Interviewer: The target is a bacterial DUF4258 domain-containing protein: MEGTKYFRDMLEERGINPSWVERAITTPEKVEDHDDGTRHFLRRIEEHENRWLRVVVNMRSQPNKAVTAFFDRRMRDKK

The starting nanobody, numbered sequentially along its chain, is: QVKLQESGGGLVQPGGSLRLSCASSVPILSFNAMGWYRQAPGKQRELVAGITPSGSTDYADSVKGRFTISRDDAKNTVFLQMNSLTTEDTAVYYCNALTLRIYTLSEYWGQGTQVTVSS

Predicted structure:
């Protein structure tokens, strides 16, 4: 079973549209490199009240795999 | 193999302009996104601008209105037009490209080009 099934199931459970994940990765507003070897792609999602979506990609795997995504309240203004 | 080569960096006075180019060894239509990052001494590399094959763009807040990213698919080249430069824009600028398949990411980087804004 591929790891992408687990990630897709997580998106469905959290109500995150897969196209939002792609948008965050391809047109991020902010990108962070973290010490645990992950890269975080951040983008506000216009159709979701401009909330900040954080997509976390493991940059130490081959290929680099998305591992989680969530709306990050720490990034907000008051929306 | 994919190779990205930046050019156009240099020394410029505040208020000046530079145009960076990033030439790809493969068709840039094959990438899901391309963009520019920069890294100043002692700082983390930060996103400057990004562009997709459809022409969608986005910019860091610090450069909006001053920088323009564009692409020429026939020349396999992405550009960054940088206007109204300030000393805070001094950094090594890196070209970046990525492909995305089913939540997996392949990423490619250029070697970087130095931009120095100094009076």
């Amino acid at each position: 079973m591929e790891g992408t099934k687990y990630f897709r199931d997580m998106l469905e459970e959290r109500g995150i549209n897969p196209s939002w994940v792609e948008r965050a990765i391809t047109t991020p507003e902010k990108v962070e490199d973290h010490d645990d070897g992950t890269r975080h792609f951040l983008r506000r999602i216009e159709e979701h009240e401009n909330r900040w979506l954080r997509v976390v990609v493991n940059m130490r795997s081959q290929p680099n795999k998305a591992v989680t995504a969530f709306f990050d309240r720490r990034m907000r203004d008051k929306k | 193999q994919v190779k990205l080569q930046e050019s156009g960096g240099g020394l410029v006075q505040p208020g000046g302009s530079l145009r960076l180019s990033c030439a790809s060894s493969v068709p840039i239509l094959s990438f899901n996104a391309m963009g520019w990052y920069r890294q100043a001494p002692g700082k983390q590399r930060e996103l400057v601008a990004g562009i997709t094959p459809s022409g969608s763009t986005d910019y860091a807040d610090s450069v909006k209105g001053r920088f323009t990213i564009s692409r020429d698919d026939a020349k396999n080249t992405v550009f960054l037009q940088m206007n109204s430069l300030t000393t805070e824009d001094t950094a090594v600028y890196y070209c970046n490209a990525l492909t995305l398949r089913i939540y997996t990411l392949s990423e490619y980087w250029g070697q970087g080009t130095q931009v120095t804004v100094s009076s």

All structures and binding outcomes here are computed, not measured.

The first replacement is Thr104Ile, in the binder's CDR3 loop, where threonine rests against the target's Pro63 and Lys65. What happens?

Designer: Predicted affinity increases, and this mutant becomes the running best. Isoleucine keeps the contact with Pro63 but not Lys65. A nonpolar side chain may suit the proline ring better than one carrying a hydroxyl.

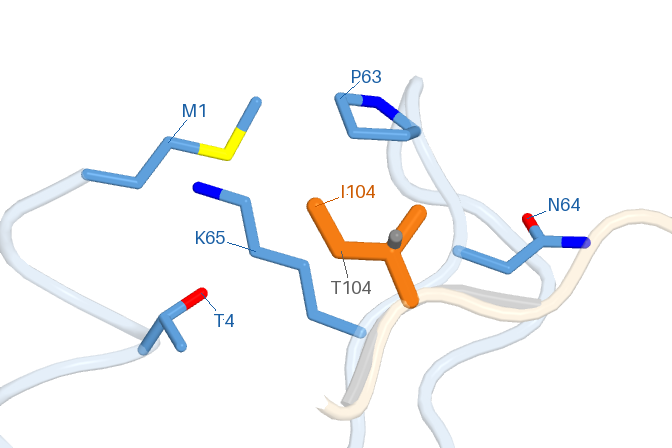
Thr104Ile, with the old side chain in gray, the new one in orange, and target residues including Pro63 and Lys65 in blue. These views use one predicted model apiece and draw its polar contacts as dashes; the discussion ignores those that don't recur across predictions.

Interviewer: Also in CDR3, Leu98 touches the target's Ile25. How does Leu98Arg fare?

Designer: It is far inferior by the score, so leucine stays. No reliable bound arrangement emerges, leaving no contacts to inspect. Presumably a long, charged side chain is hard to accommodate beside nonpolar Ile25.

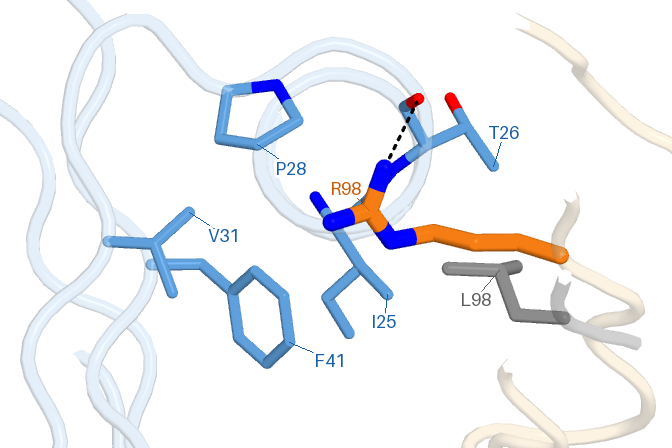
Leu98Arg near target residues Ile25, Val31 and Phe41.

Interviewer: CDR3's Tyr103 lies against the target's Phe7, Leu11 and Val21, and its backbone hydrogen-bonds to that of Ala66. What about Tyr103Ala?

Designer: Predicted affinity decreases sharply, and tyrosine is retained. The mutant cannot be placed on the target with confidence. Alanine could still make a backbone bond in principle, so the likely loss is the ring that covers this hydrophobic patch.

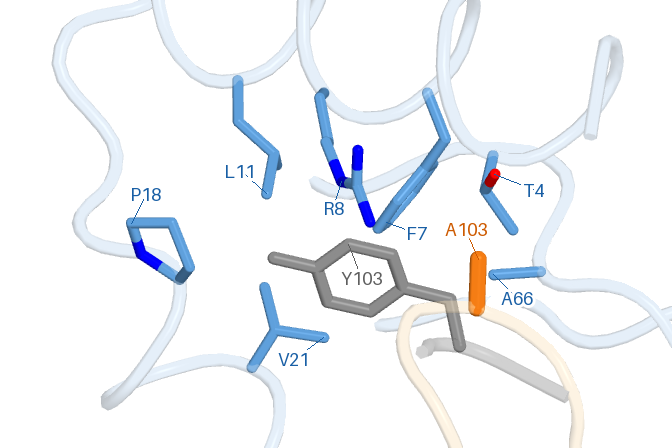
Tyr103Ala with the target's Phe7, Leu11, Val21 and Ala66.

Interviewer: In CDR1, Ala33 meets the target's Thr26. What does Ala33Leu do?

Designer: The mutant is much inferior by the score and is dropped. Its binding geometry is uncertain, but a plausible reading is that the binder sits too close to Thr26 here to fit a leucine.

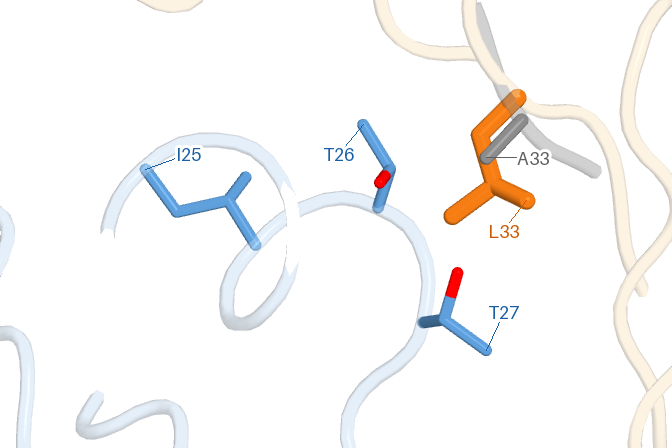
Ala33Leu beside target residues Ile25, Thr26 and Thr27.

Interviewer: The binder's Ile104 contacts the target's Pro63. What comes of Ile104Phe?

Designer: Predicted affinity decreases, so isoleucine remains. Phenylalanine touches Pro63 and also the target's Lys65, so the contacts alone do not explain the decline. A bulky, flat ring may fit less comfortably than an aliphatic side chain.

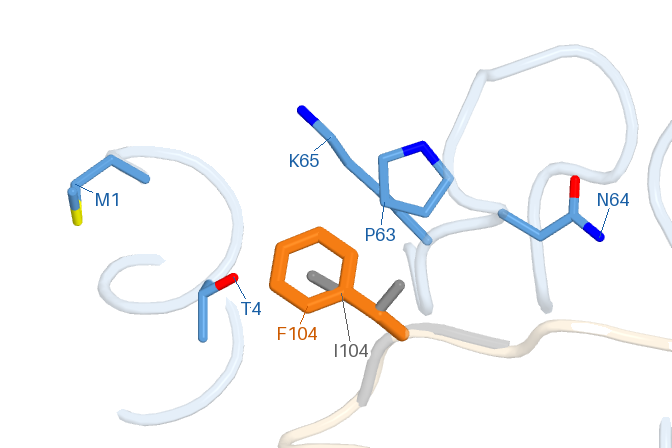
Ile104Phe with the target's Pro63, Asn64 and Lys65.

Interviewer: Asp58 in CDR2 forms a salt bridge with the target's Arg43. How does Asp58Asn compare?

Designer: It is far superior by the score and becomes the running best. The salt bridge goes, but asparagine settles against the target's Thr27 and Pro28 and hydrogen-bonds to the Pro28 backbone. Its amide can donate a hydrogen bond, which charged aspartate cannot. Losing the charge may also help, since Asp58 lies near the target's acidic Glu29 in the starting design.

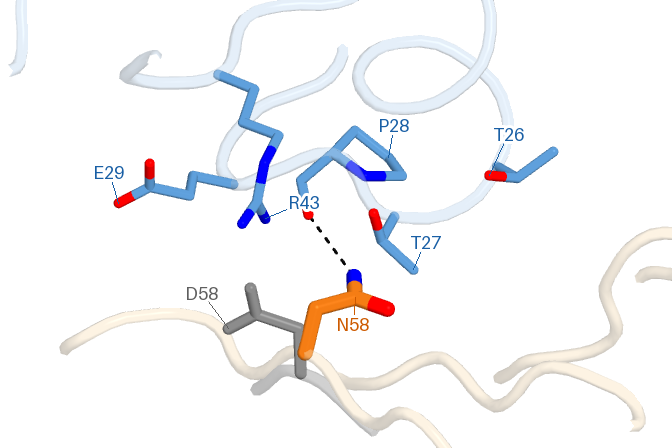
Asp58Asn among target residues Thr27, Pro28, Glu29 and Arg43.

Interviewer: Glu107 in CDR3 has a salt bridge to the target's Arg39. What follows from Glu107Arg?

Designer: A large decrease in predicted affinity, so glutamate is kept. There is no dependable model of this complex. Reversing the charge probably turns attraction to Arg39 into repulsion.

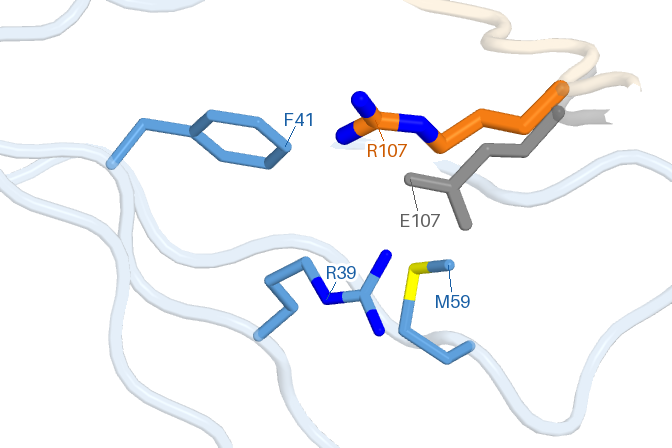
Glu107Arg with the target's Arg39, Phe41 and Met59.

Interviewer: CDR3's Leu105 nestles against the target's Phe41, Val57 and Met59, while its backbone hydrogen-bonds to Asn64. And Leu105Glu?

Designer: Predicted affinity decreases steeply, and the running best stands. The prediction settles on no trustworthy placement. Burying a carboxylate among those nonpolar side chains would likely strip away its water with little compensation.

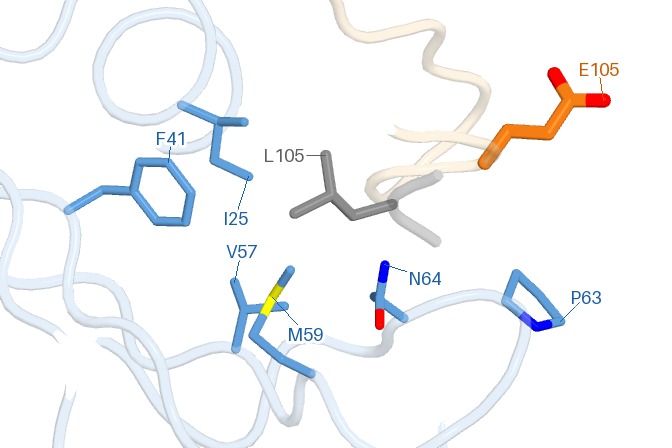
Leu105Glu near target residues Phe41, Val57, Met59 and Asn64.

Interviewer: Thr52 in CDR2 only grazes the target's Thr26 and Thr27. What is the effect of Thr52Ile?

Designer: Predicted affinity is essentially unchanged, and the replacement is not carried forward. Isoleucine makes fuller contact with both target threonines, but covering these partly polar residues may offer little reward.

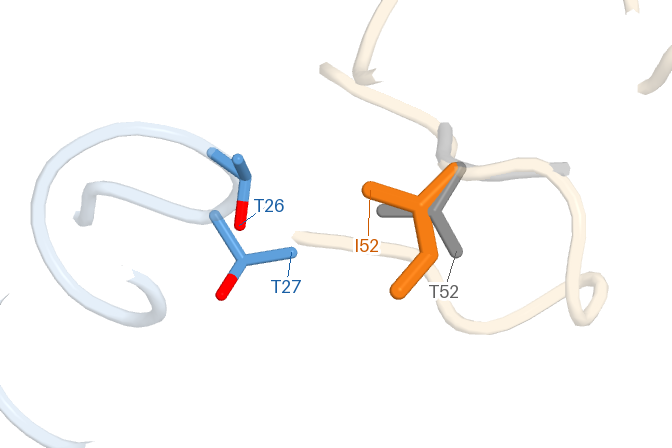
Thr52Ile beside the target's Thr26 and Thr27.

Interviewer: Leu100 in CDR3 leans on the target's Glu22 and Ile25. How does Leu100Phe turn out?

Designer: Predicted affinity increases greatly, making this the running best. Phenylalanine keeps those contacts and reaches the target's Val21 and Ala66. Elsewhere, binder Leu98 gains contact with target Ile25, and binder Ile104 with target Thr4. Binder Tyr103 gives up Val21, and binder Leu105 loses a hydrogen bond to target Asn64, though their backbones stay paired. The ring seems to fill a largely hydrophobic space more completely than leucine.

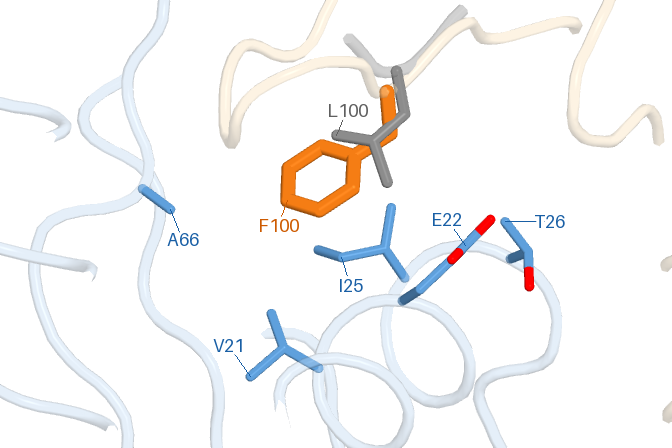
Leu100Phe with target residues Val21, Glu22, Ile25 and Ala66.

Interviewer: The binder's Ile104 now touches the target's Met1, Thr4 and Pro63. What about Ile104Leu?

Designer: The two are about level by the score, so isoleucine stays. Leucine trades Met1 for the target's Lys65, and binder Tyr103 regains target Val21. Side chains of the same size and similar hydrophobicity appear interchangeable here.

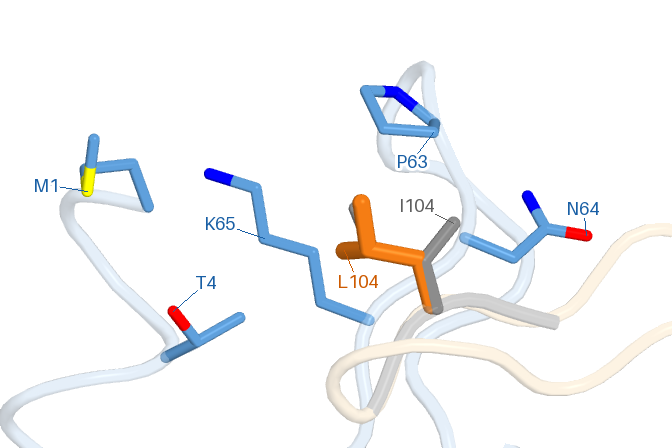
Ile104Leu among the target's Met1, Thr4, Pro63 and Lys65.

Interviewer: And Ile104Val, starting from those same contacts with the target's Met1, Thr4 and Pro63?

Designer: Predicted affinity hardly moves, and isoleucine is again retained. Valine touches only Pro63. Taken with the threonine, phenylalanine and leucine results, this suggests that a modest aliphatic group against the proline matters more than the surrounding contacts.

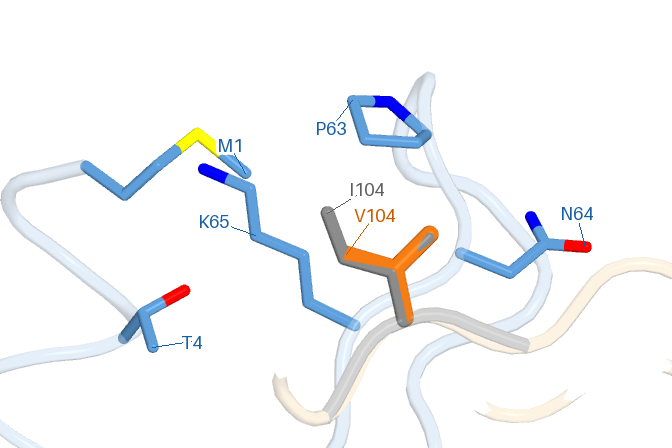
Ile104Val near target residues Met1, Thr4 and Pro63.

Interviewer: The binder's Leu105 still sits against the target's Phe41, Val57 and Met59, with its backbone paired to Asn64. What does Leu105Tyr give?

Designer: A near tie by the score, which leaves leucine in place. Tyrosine preserves those interactions and adds packing against the target's Ile25 and Asn64. However, binder Leu98 loses Ile25 and binder Ile104 loses target Thr4, so gains and losses may cancel.

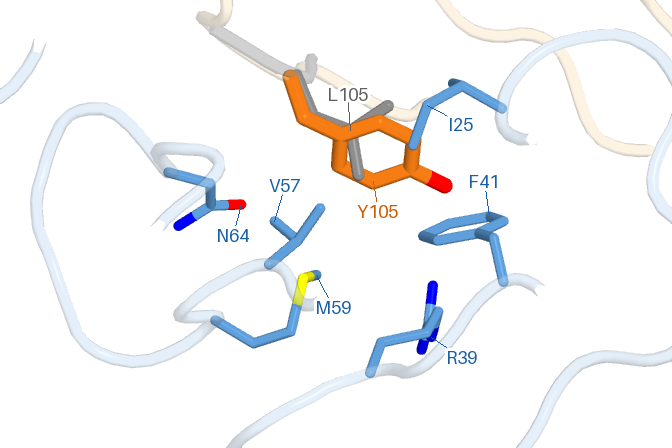
Leu105Tyr with the target's Ile25, Phe41, Val57, Met59 and Asn64.

Interviewer: Ser56 in CDR2 just brushes the target's Thr27. What happens with Ser56Asn?

Designer: Predicted affinity stays about the same, and serine is kept. Asparagine also only skims Thr27, while binder Ile104 loses target Thr4. This position is probably too peripheral for a mild polar exchange to matter.

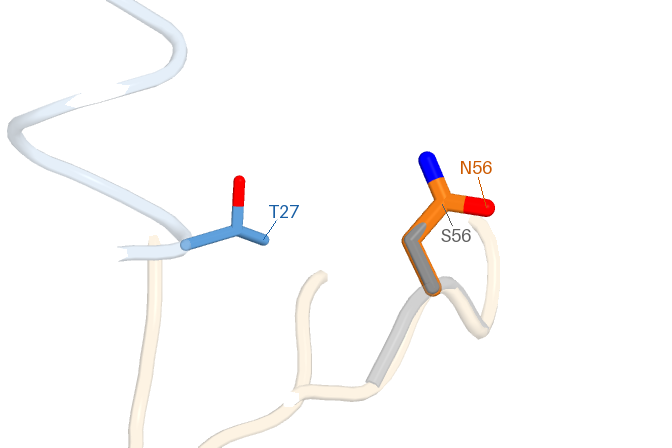
Ser56Asn beside target residue Thr27.

Interviewer: How about Leu105Val, replacing the leucine that meets the target's Phe41, Val57 and Met59?

Designer: That mutant is inferior by the score and is set aside. Valine keeps Val57 and the backbone bond to target Asn64, and picks up target Ile25, but loses Phe41 and Met59. Around it, binder Tyr37 gains a hydrogen bond to target Arg39, and binder Leu98 and Tyr103 reach target Phe41 and Val21, respectively. Binder Phe100 loses target Ala66, and binder Ile104 loses target Thr4. Valine is probably too short to span the patch that leucine and tyrosine both cover.

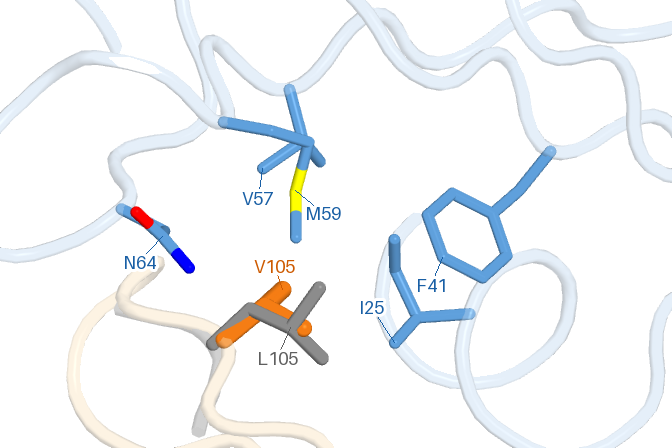
Leu105Val among target residues Ile25, Phe41, Val57 and Met59.

Interviewer: Returning to the binder's Ala33, against the target's Thr26, how does Ala33Ser do?

Designer: It is comparable by the score, so alanine remains. Serine keeps the contact and adds a hydrogen bond to the Thr26 backbone, while binder Ile104 loses target Thr4. The bond may only repay the cost of taking the hydroxyl out of water. Given the leucine result, small size appears to be what counts.

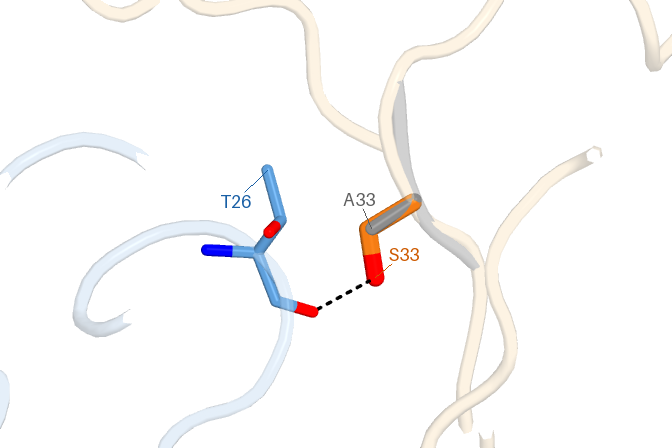
Ala33Ser next to the target's Thr26.

Interviewer: The binder's Leu98 rests on the target's Ile25. What is the result of Leu98Tyr?

Designer: Predicted affinity decreases, and leucine is kept. Tyrosine contacts the target's Phe41 instead of Ile25, while binder Tyr103 gains target Val21 and binder Glu107 gains target Met59. As with arginine, a larger and more polar side chain seems a poorer match for the space beside Ile25.

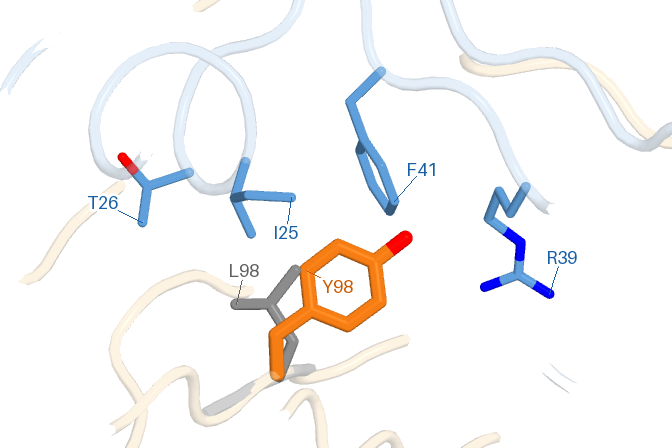
Leu98Tyr with target residues Ile25, Arg39 and Phe41.

Interviewer: Which design is best overall?

Designer: The one carrying Thr104Ile, Asp58Asn and Leu100Phe. It is far superior to the starting nanobody by the score, and its interface is predicted with confidence. Its sequence is: QVKLQESGGGLVQPGGSLRLSCASSVPILSFNAMGWYRQAPGKQRELVAGITPSGSTNYADSVKGRFTISRDDAKNTVFLQMNSLTTEDTAVYYCNALTFRIYILSEYWGQGTQVTVSS

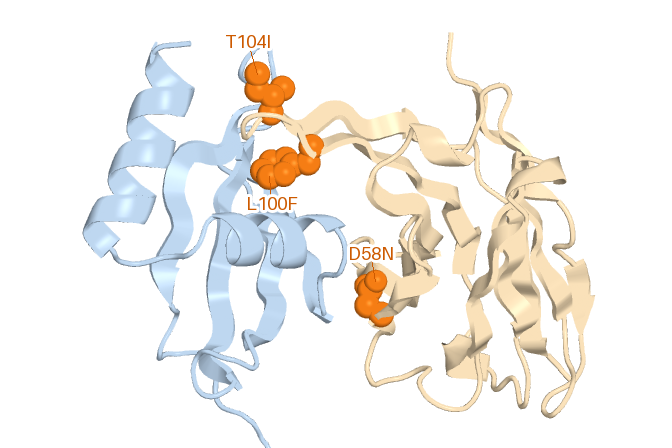
The whole final complex, with the target in pale blue, the binder in pale orange, and side chains that differ from the start as orange spheres.

Interviewer: So what does this target want from a binder?

Designer: The predictions favor a hydrophobic CDR3 with each side chain sized to its site. That means aromatic rings at binder positions 100 and 103, the first against the target's Val21, Ile25 and Ala66, the second over its Phe7 and Leu11. Position 98 suits leucine, and position 104 suits isoleucine, leucine or valine against target Pro63. Position 105 takes leucine or tyrosine, long enough to cover the target's Phe41, Val57 and Met59. Backbone hydrogen bonds from binder positions 103 and 105 to target Ala66 and Asn64 accompany this packing.

Around that core, the predictions favor glutamate at binder position 107 facing target Arg39, neutral asparagine at 58 bonding to the backbone of target Pro28, and a small residue at 33. The binder's framework residues Tyr37, Arg45 and Leu47 also meet the target, though no mutant tests them.

They disfavor charge at binder positions 98 and 105, a positive charge at 107, extra bulk at 33, 98 or 104, and shortening 103 or 105. Additional contact alone, as with isoleucine at 52 or serine at 33, need not increase predicted affinity.